# Minibinder substitutions against a Vibrio ishigakensis antitoxin domain protein

The target is the antitoxin Xre/MbcA/ParS-like toxin-binding domain-containing protein of Vibrio ishigakensis: MQSQLDKSIQILSTWGANASQVEAILTSEFIQSELETRTKHIIAIQECLELLFSEQKRRVEFMAKKNKSALFPTKKPLEIISSGSLHDLEEVHAKVRSMVCI

The starting design is a 94-residue minibinder: SSLREELYREFGPPGSADGEYDPEAFASGDSRIDAIEERLRSGSAEEREVIIEILRDLRDYRGRVIRVLADENTDELRFLRRRRARVRRLLAAA

A model of the two together, with the target as the first chain:
């Protein structure tokens, strides 16, 4: 079974994250409990995207392209989580989850 | 655009084949079901056929969301179950 960390890195790369962005989000300097929390959010975001979009191309477009929704009015979701802030990651997850729970 | 495309845009679930998902167009699920029920009552036979198709898609979508979120016993999940049940009753009556 692929580790949760390996899966999360693969998901980020699929969304278009470069190495610098992946390091900001999942740096090896985080303690294990912090990494577990972050990987759970990343995996959960992808699960929500799979419910919202049948094609991976559209999931990538949603994460990496500027969109006009009230949920993401200025920055692309990938750009937001690339801050490396746990709060930003949690906020993107919550917004995407709200789109699923209709 | 066709009647089918317009109804799917208005009422269809995320990821429906005939409509583009628009996050800003989201009404609450209850409000959408209320509107669907009204259109079932007042619509043409053609509209009714498409709306029944949409109801099946909404039931299936909500079923998928419930399965993904099953480990979370939240108010959101409870509301989704009630909405799915409501859609199933509309399908049974149609």
């Amino acid at each position: 079974m692929q580790s949760q960390l390996d899966k999360s890195i693969q998901i980020l790369s699929t969304w278009g994250a470069n190495a610098s962005q992946v390091e900001a989000i999942l740096t090896s300097e985080f303690i294990q409990s912090e990494l577990e929390t972050r990987t759970k959010h990343i995996i959960a975001i992808q699960e929500c995207l799979e419910l919202l979009f049948s094609e991976q191309k559209r999931r990538v477009e949603f994460m990496a392209k500027k969109n006009k929704s009230a949920l993401f009015p200025t920055k692309k979701p990938l750009e937001i989580i690339s801050s490396g802030s746990l709060h930003d990651l949690e906020e993107v997850h919550a917004k995407v989850r709200s789109m699923v729970c209709i | 655009s066709s009647l089918r495309e317009e109804l799917y845009r208005e009422f269809g679930p995320p990821g429906s084949a005939d409509g583009e998902y628009d996050p800003e167009a989201f009404a609450s699920g209850d409000s959408r079901i209320d509107a669907i029920e009204e259109r079932l009552r007042s619509g043409s036979a053609e509209e009714r056929e498409v709306i029944i198709e949409i109801l099946r898609d909404l039931r299936d979508y909500r079923g998928r969301v419930i399965r993904v979120l099953a480990d979370e016993n939240t108010d959101e999940l409870r509301f989704l179950r009630r909405r799915r049940a409501r859609v199933r009753r509309l399908l049974a009556a149609a």

The site combines a helical patch around target Leu51 and Leu52, a loop carrying Ser69 and Ala70, and the end of the target sequence, from helical Arg97 to the loop residues Cys101 and Ile102. All structures and outcomes here are model predictions, and real binding may differ. Each variant is compared with the working design, the best so far. Substitutions are in the binder, as is any residue not labelled as the target's.

## p.Glu24Phe and p.Val65Ala

Glu24 in helix 2 touches target Ser69 and hydrogen-bonds to the target Ala70 backbone, while Val65 in helix 4 rests on target Leu51. The modelled interface improves, and this variant becomes the working design. Phe24 lies against target Ala70 and Leu71, Ala65 only grazes the target, and Tyr61 gains contact with target Ile102. The smaller alanine may let helix 4 settle better, though either substitution could be responsible.

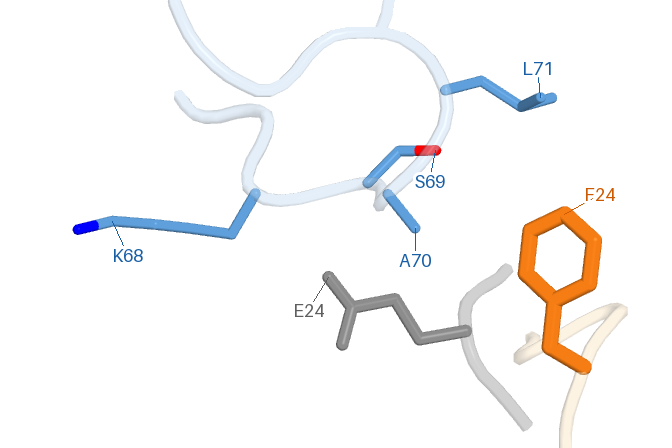
Position 24 with p.Glu24Phe near target Ser69, Ala70 and Leu71, with the old side chain gray, the new one orange and target residues blue. Here and below, any dashes link polar atoms that lie close in one sampled model; the text goes by what most predictions agree on, which may be fewer bonds.

## p.Arg32Ala and p.Val68Ile

Arg32 in helix 3 brushes target Ile102, and Val68 in helix 4 sits against target Glu47 and Leu51. The pair is expected to hurt and is dropped. Ala32 has no stable contact, while Ile68 keeps both partners. Lost reach or added bulk could be the cost.

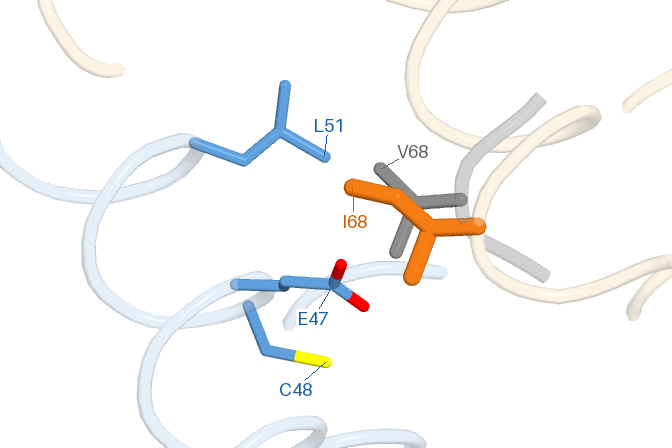
The p.Val68Ile substitution beside target Glu47, Cys48 and Leu51.

## p.Gly19Ser and p.Phe24Met

Loop residue Gly19 skims target Arg58, and Phe24 covers target Ala70 and Leu71. The modelled interface is about as good as before, so the working design stays. Ser19 makes no lasting contact, Met24 touches target Ser69 and Ala70, and Glu76 loses its salt bridge to target Arg97. An aromatic ring appears dispensable at position 24.

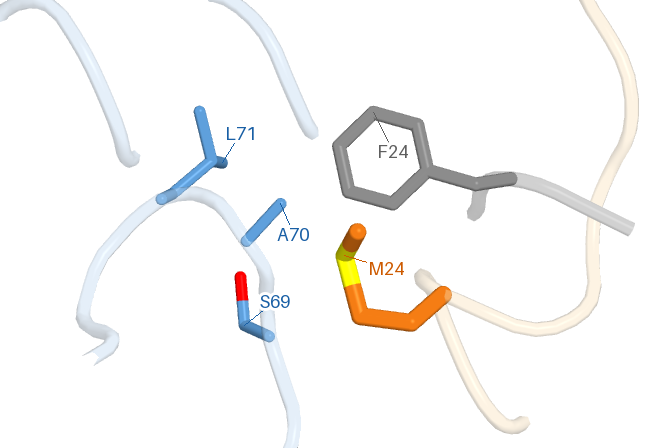
The p.Phe24Met substitution next to target Ser69, Ala70 and Leu71.

## p.Phe24Glu and p.Arg62Leu

Phe24 lies on target Ala70 and Leu71, and Arg62 in helix 4 hydrogen-bonds to the target Ile102 backbone. Together the substitutions are expected to help, and both are carried forward. The restored Glu24 touches target Ser69, Leu62 lightly meets target Ile102, and Arg83 now rests on that isoleucine too. Leucine may make a better hydrophobic neighbour for it. Only p.Val65Ala and p.Arg62Leu now separate the working design from the start.

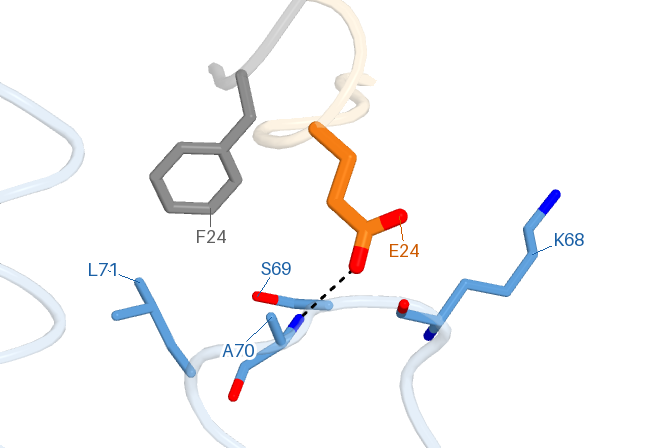
The p.Phe24Glu substitution beside target Ser69, Ala70 and Leu71.

## p.Leu58Val and p.Arg83Asp

Leu58 in helix 4 grazes target Ile102. Arg83 in helix 5 presses against that residue and hydrogen-bonds to the target Cys101 backbone. The modelled interface improves, making this the working design. Both new side chains have only slight contact with target Ile102, but Leu62 now packs against it, Thr74 reaches target Arg97, and Glu24 hydrogen-bonds to target Ser69. Shorter side chains may give the target's tail room to settle.

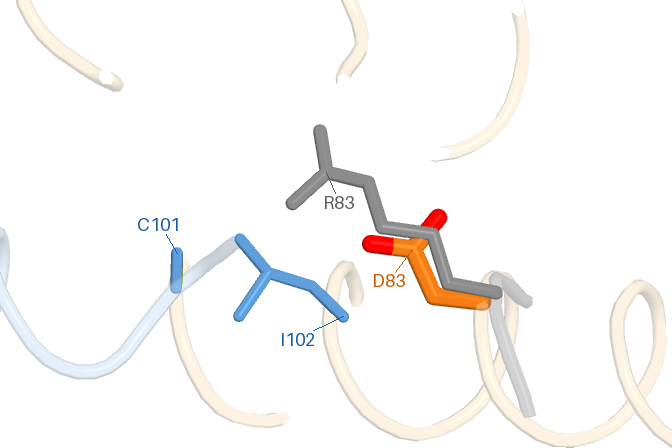
The p.Arg83Asp substitution near target Cys101 and Ile102.

## p.Glu24Asp and p.Ala65Val

Glu24 hydrogen-bonds to target Ser69 and the target Ala70 backbone, while Ala65 hardly meets target Leu51 and Val100. A large deterioration of the modelled interface rules the pair out. Asp24 keeps only the backbone bond. Val65 packs against both hydrophobic residues, yet Val68 and Glu76 lose contacts. Valine may wedge the surfaces apart, which would fit the earlier gain with alanine, although aspartate could also contribute.

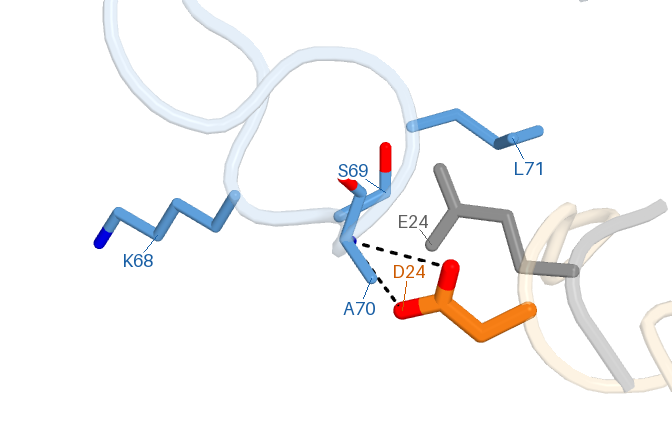
The p.Glu24Asp substitution beside target Ser69 and Ala70.

## p.Tyr21Phe and p.Phe79Tyr

Loop residue Tyr21 hydrogen-bonds to the target Cys101 backbone and touches target Ile102. Phe79 in helix 5 rests on target Cys101. The pair is expected to hurt badly and is discarded. No reliable binding arrangement is predicted. Removing one hydroxyl may cost a key hydrogen bond, and adding the other may put a polar group in a tight space.

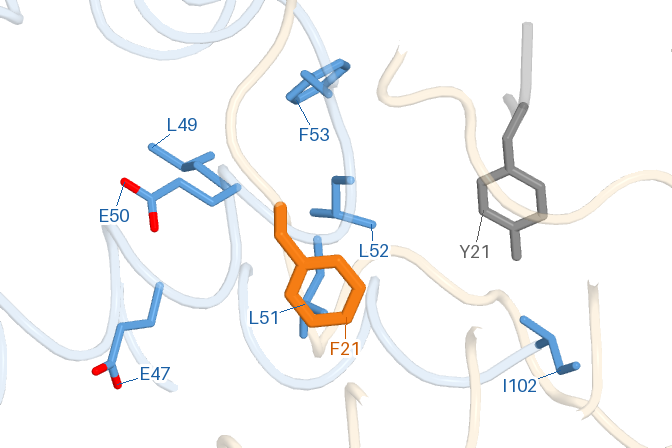
The p.Tyr21Phe substitution, overlaid on the earlier pose, with target Leu51, Leu52 and Ile102.

## p.Glu20Lys and p.Leu69Phe

Loop residue Glu20 forms a salt bridge with target Arg58, and Leu69 in helix 4 lies along target Arg97. The modelled interface deteriorates, so neither is kept. Lys20 scarcely reaches target Arg58, whose charge it now shares. Phe69 adds contacts with target Cys48 and Val100, but Glu72 loses its salt bridge to target Arg97. The lost charge pairs probably outweigh the extra packing.

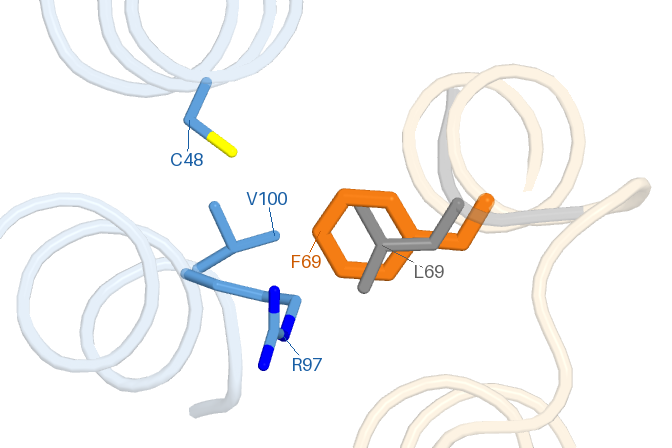
The p.Leu69Phe substitution among target Cys48, Arg97 and Val100.

## p.Leu69Ala and p.Glu76Tyr

Leu69 touches target Arg97. Glu76 in helix 5 forms a salt bridge with that arginine and also meets target Ser98 and Cys101. This variant is expected to hurt greatly and is set aside. Ala69 has no consistent partner, and Tyr76 touches target Arg97 and Cys101 without pairing charges. The arginine likely misses both hydrophobic and electrostatic support.

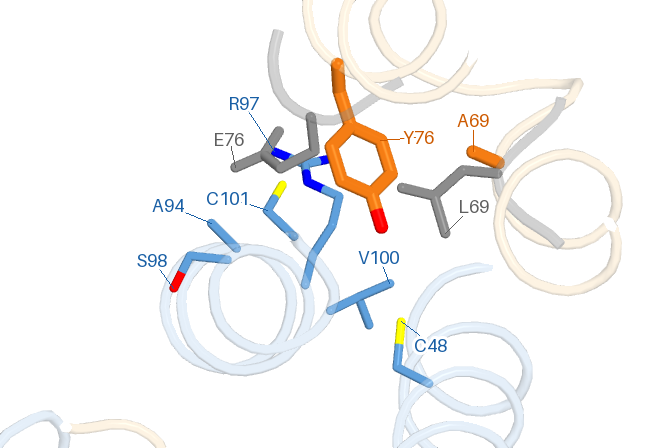
The p.Glu76Tyr and p.Leu69Ala substitutions around target Arg97, Ser98 and Cys101.

## p.Pro14Trp and p.Pro23Met

These loop prolines rest on target Leu52 and Met99, respectively. The modelled interface deteriorates sharply, and the prolines stay. The binder shifts: Trp14 meets target Phe53 and Ser54 and hydrogen-bonds to the target Glu50 backbone, while Met23 and Glu24 lose their contacts. Proline's rigidity may be what holds this loop in register.

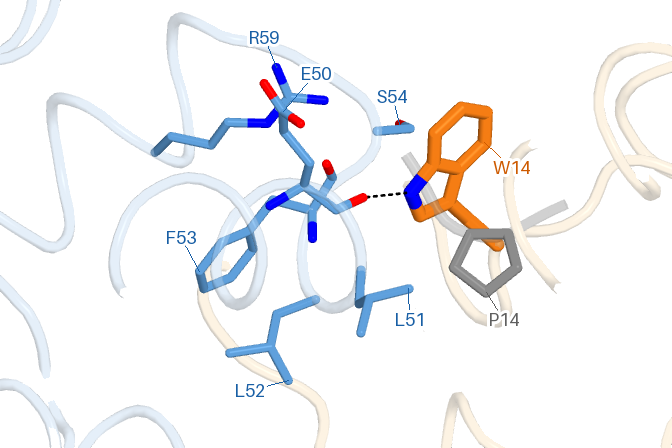
The p.Pro14Trp substitution near target Glu50, Phe53 and Ser54, with the old binder overlaid on the new pose.

## p.Glu24Thr and p.Phe26Leu

Glu24 hydrogen-bonds to target Ser69 and Ala70, while Phe26, also in helix 2, has no persistent contact by now. Little difference is expected, and the working design stands. Thr24 touches target Ser69 without either bond, and Leu26 brushes target Cys101 and Ile102. The glutamate's hydrogen bonds therefore seem optional.

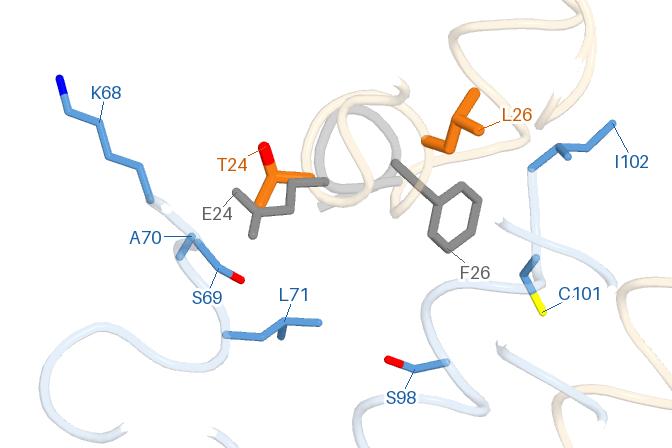
The p.Glu24Thr and p.Phe26Leu substitutions with target Ser69, Ala70, Cys101 and Ile102.

## p.Tyr61Met and p.Leu62Phe

Tyr61 in helix 4 packs against target Leu51 and Ile102 and hydrogen-bonds to the target Val100 backbone. Leu62 also touches target Ile102. The modelled interface deteriorates severely, and the variant is abandoned. The binder has no dependable placement, perhaps because methionine lacks both ring and hydroxyl, or because phenylalanine crowds the tail.

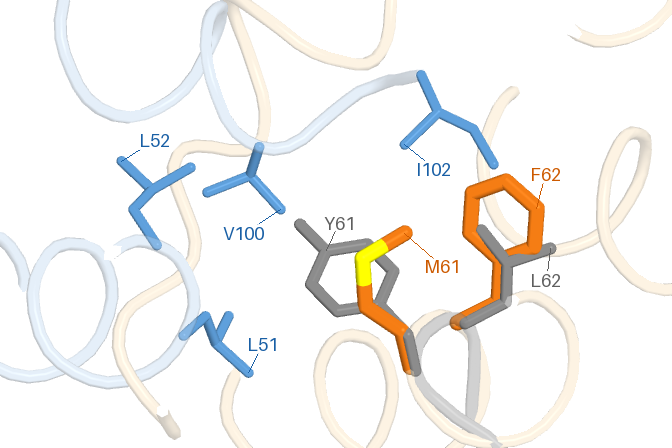
The p.Tyr61Met and p.Leu62Phe substitutions, overlaid on the earlier pose, near target Leu51, Val100 and Ile102.

## p.Leu62Ile and p.Arg64Glu

Leu62 rests on target Ile102, and Arg64 in helix 4 skims target Leu51. These substitutions are expected to hurt considerably and are not retained. Both positions keep their contacts, though Phe79 loses target Cys101 and Leu80 loses target Val100. The contacts hardly explain so large a drop. Isoleucine's branching or a new negative charge near target Glu47 might matter.

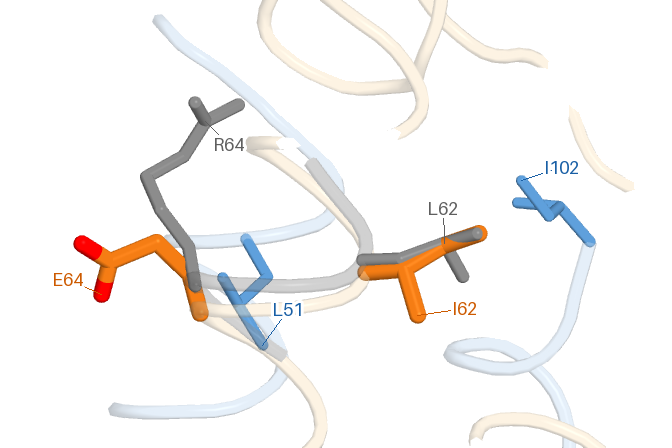
The p.Leu62Ile and p.Arg64Glu substitutions beside target Leu51 and Ile102.

## p.Phe26Ile and p.Leu69Tyr

Phe26 has no regular partner, and Leu69 lies along target Arg97. The modelled interface deteriorates markedly, leaving the working design in place. Ile26 reaches target Ile102, while Tyr69 packs against target Arg97 and Val100 and hydrogen-bonds to the arginine's backbone. However, Thr74 loses target Arg97 and Glu76 loses target Ser98. As with phenylalanine, a ring at position 69 may displace its neighbours.

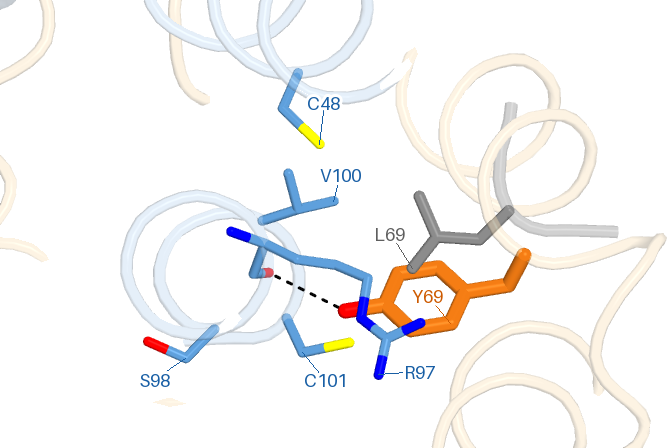
The p.Leu69Tyr substitution near target Cys48, Arg97 and Val100.

## p.Pro23Lys and p.Tyr61Arg

Pro23 touches target Met99, and Tyr61 spans target Leu51, Val100 and Ile102. The pair is expected to hurt severely and is rejected. No convincing complex emerges, plausibly because flexible, charged side chains suit these hydrophobic surfaces poorly.

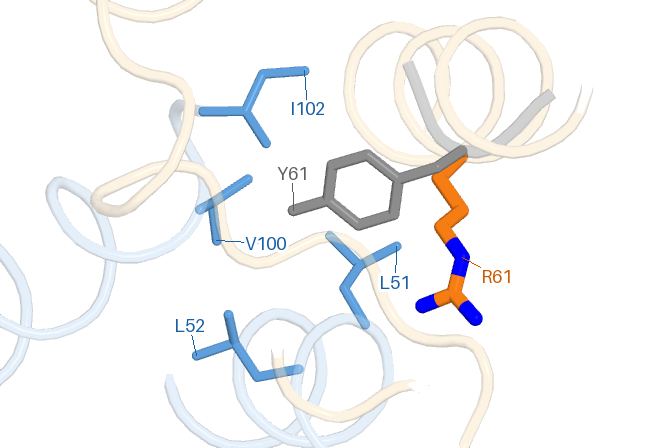
The p.Tyr61Arg substitution, overlaid on the earlier pose, among target Leu51, Val100 and Ile102.

## p.Tyr61Phe and p.Arg64Lys

Tyr61 combines ring packing with a hydrogen bond to the target Val100 backbone, and Arg64 just reaches target Leu51. The modelled interface deteriorates, so both original residues remain. Phe61 packs against target Leu51, Val100 and Ile102 but cannot form the bond, while Lys64 stays peripheral. The milder loss than with methionine or arginine suggests that the ring preserves the pose and the hydroxyl adds to it.

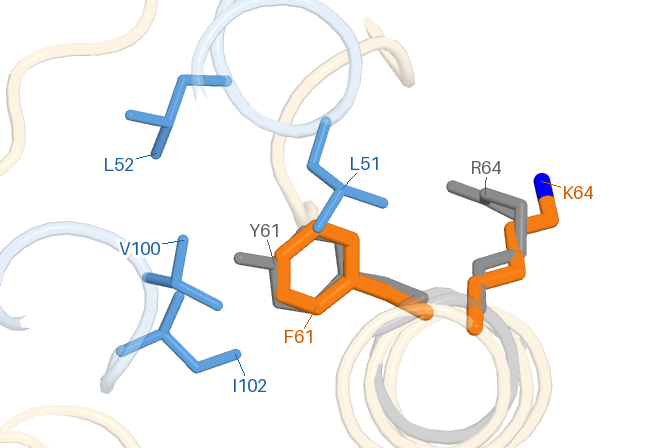
The p.Tyr61Phe and p.Arg64Lys substitutions near target Leu51, Val100 and Ile102.

## p.Tyr61Val and p.Leu69Gln

Tyr61 bridges target Leu51 and the tail, and Leu69 supports target Arg97. The combination is expected to hurt heavily and is not adopted. The binder cannot be placed with confidence. Valine is probably too short to span the gap, and glutamine may be too polar to replace leucine.

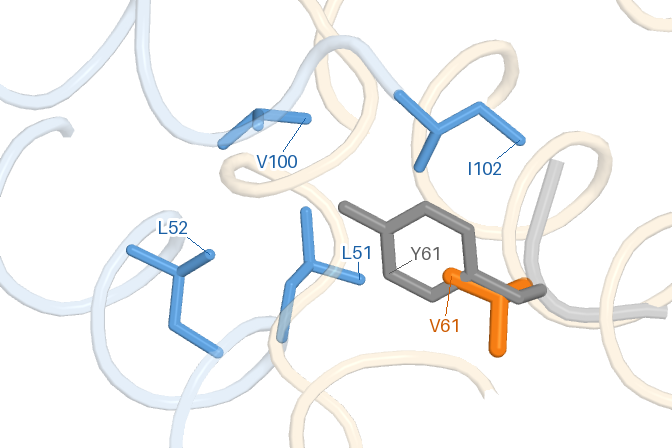
The p.Tyr61Val substitution, overlaid on the earlier pose, near target Leu51, Val100 and Ile102.

## The final design and what the target favors

The best design carries p.Leu58Val, p.Arg62Leu, p.Val65Ala and p.Arg83Asp, and its confidently modelled interface is far better than the starting one: SSLREELYREFGPPGSADGEYDPEAFASGDSRIDAIEERLRSGSAEEREVIIEILRDVRDYLGRAIRVLADENTDELRFLRRDRARVRRLLAAA

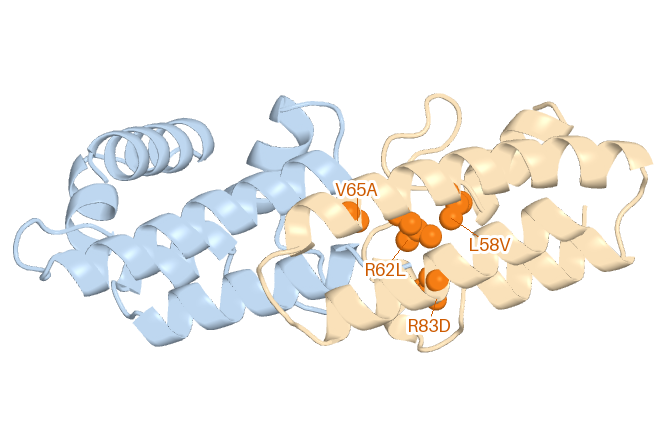
The final complex, with the target pale blue, the binder pale orange and side chains that differ from the start as orange spheres.

Because substitutions came in pairs, single-position preferences are inferences. The predictions favor a hydrophobic cradle for target Leu51 and the target's Val100 to Ile102 tail. Tyr61 and Tyr21 supply rings and backbone hydrogen bonds, supported by Leu62, Val68, Phe79 and Leu80. Target Arg97 appears best served by the medium-sized, nonpolar Leu69 together with acidic Glu72 and Glu76, and target Arg58 by Glu20. Pro14 and Pro23 fit the loop against target Leu52 and Met99.

The predictions also favor alanine at position 65 and shorter side chains at 58 and 83, while position 24 accepts several chemistries. They argue against losing the ring at 61, replacing the loop prolines, removing the acids that face target arginines, and adding bulk at 65 or 69, even when that bulk makes new contacts.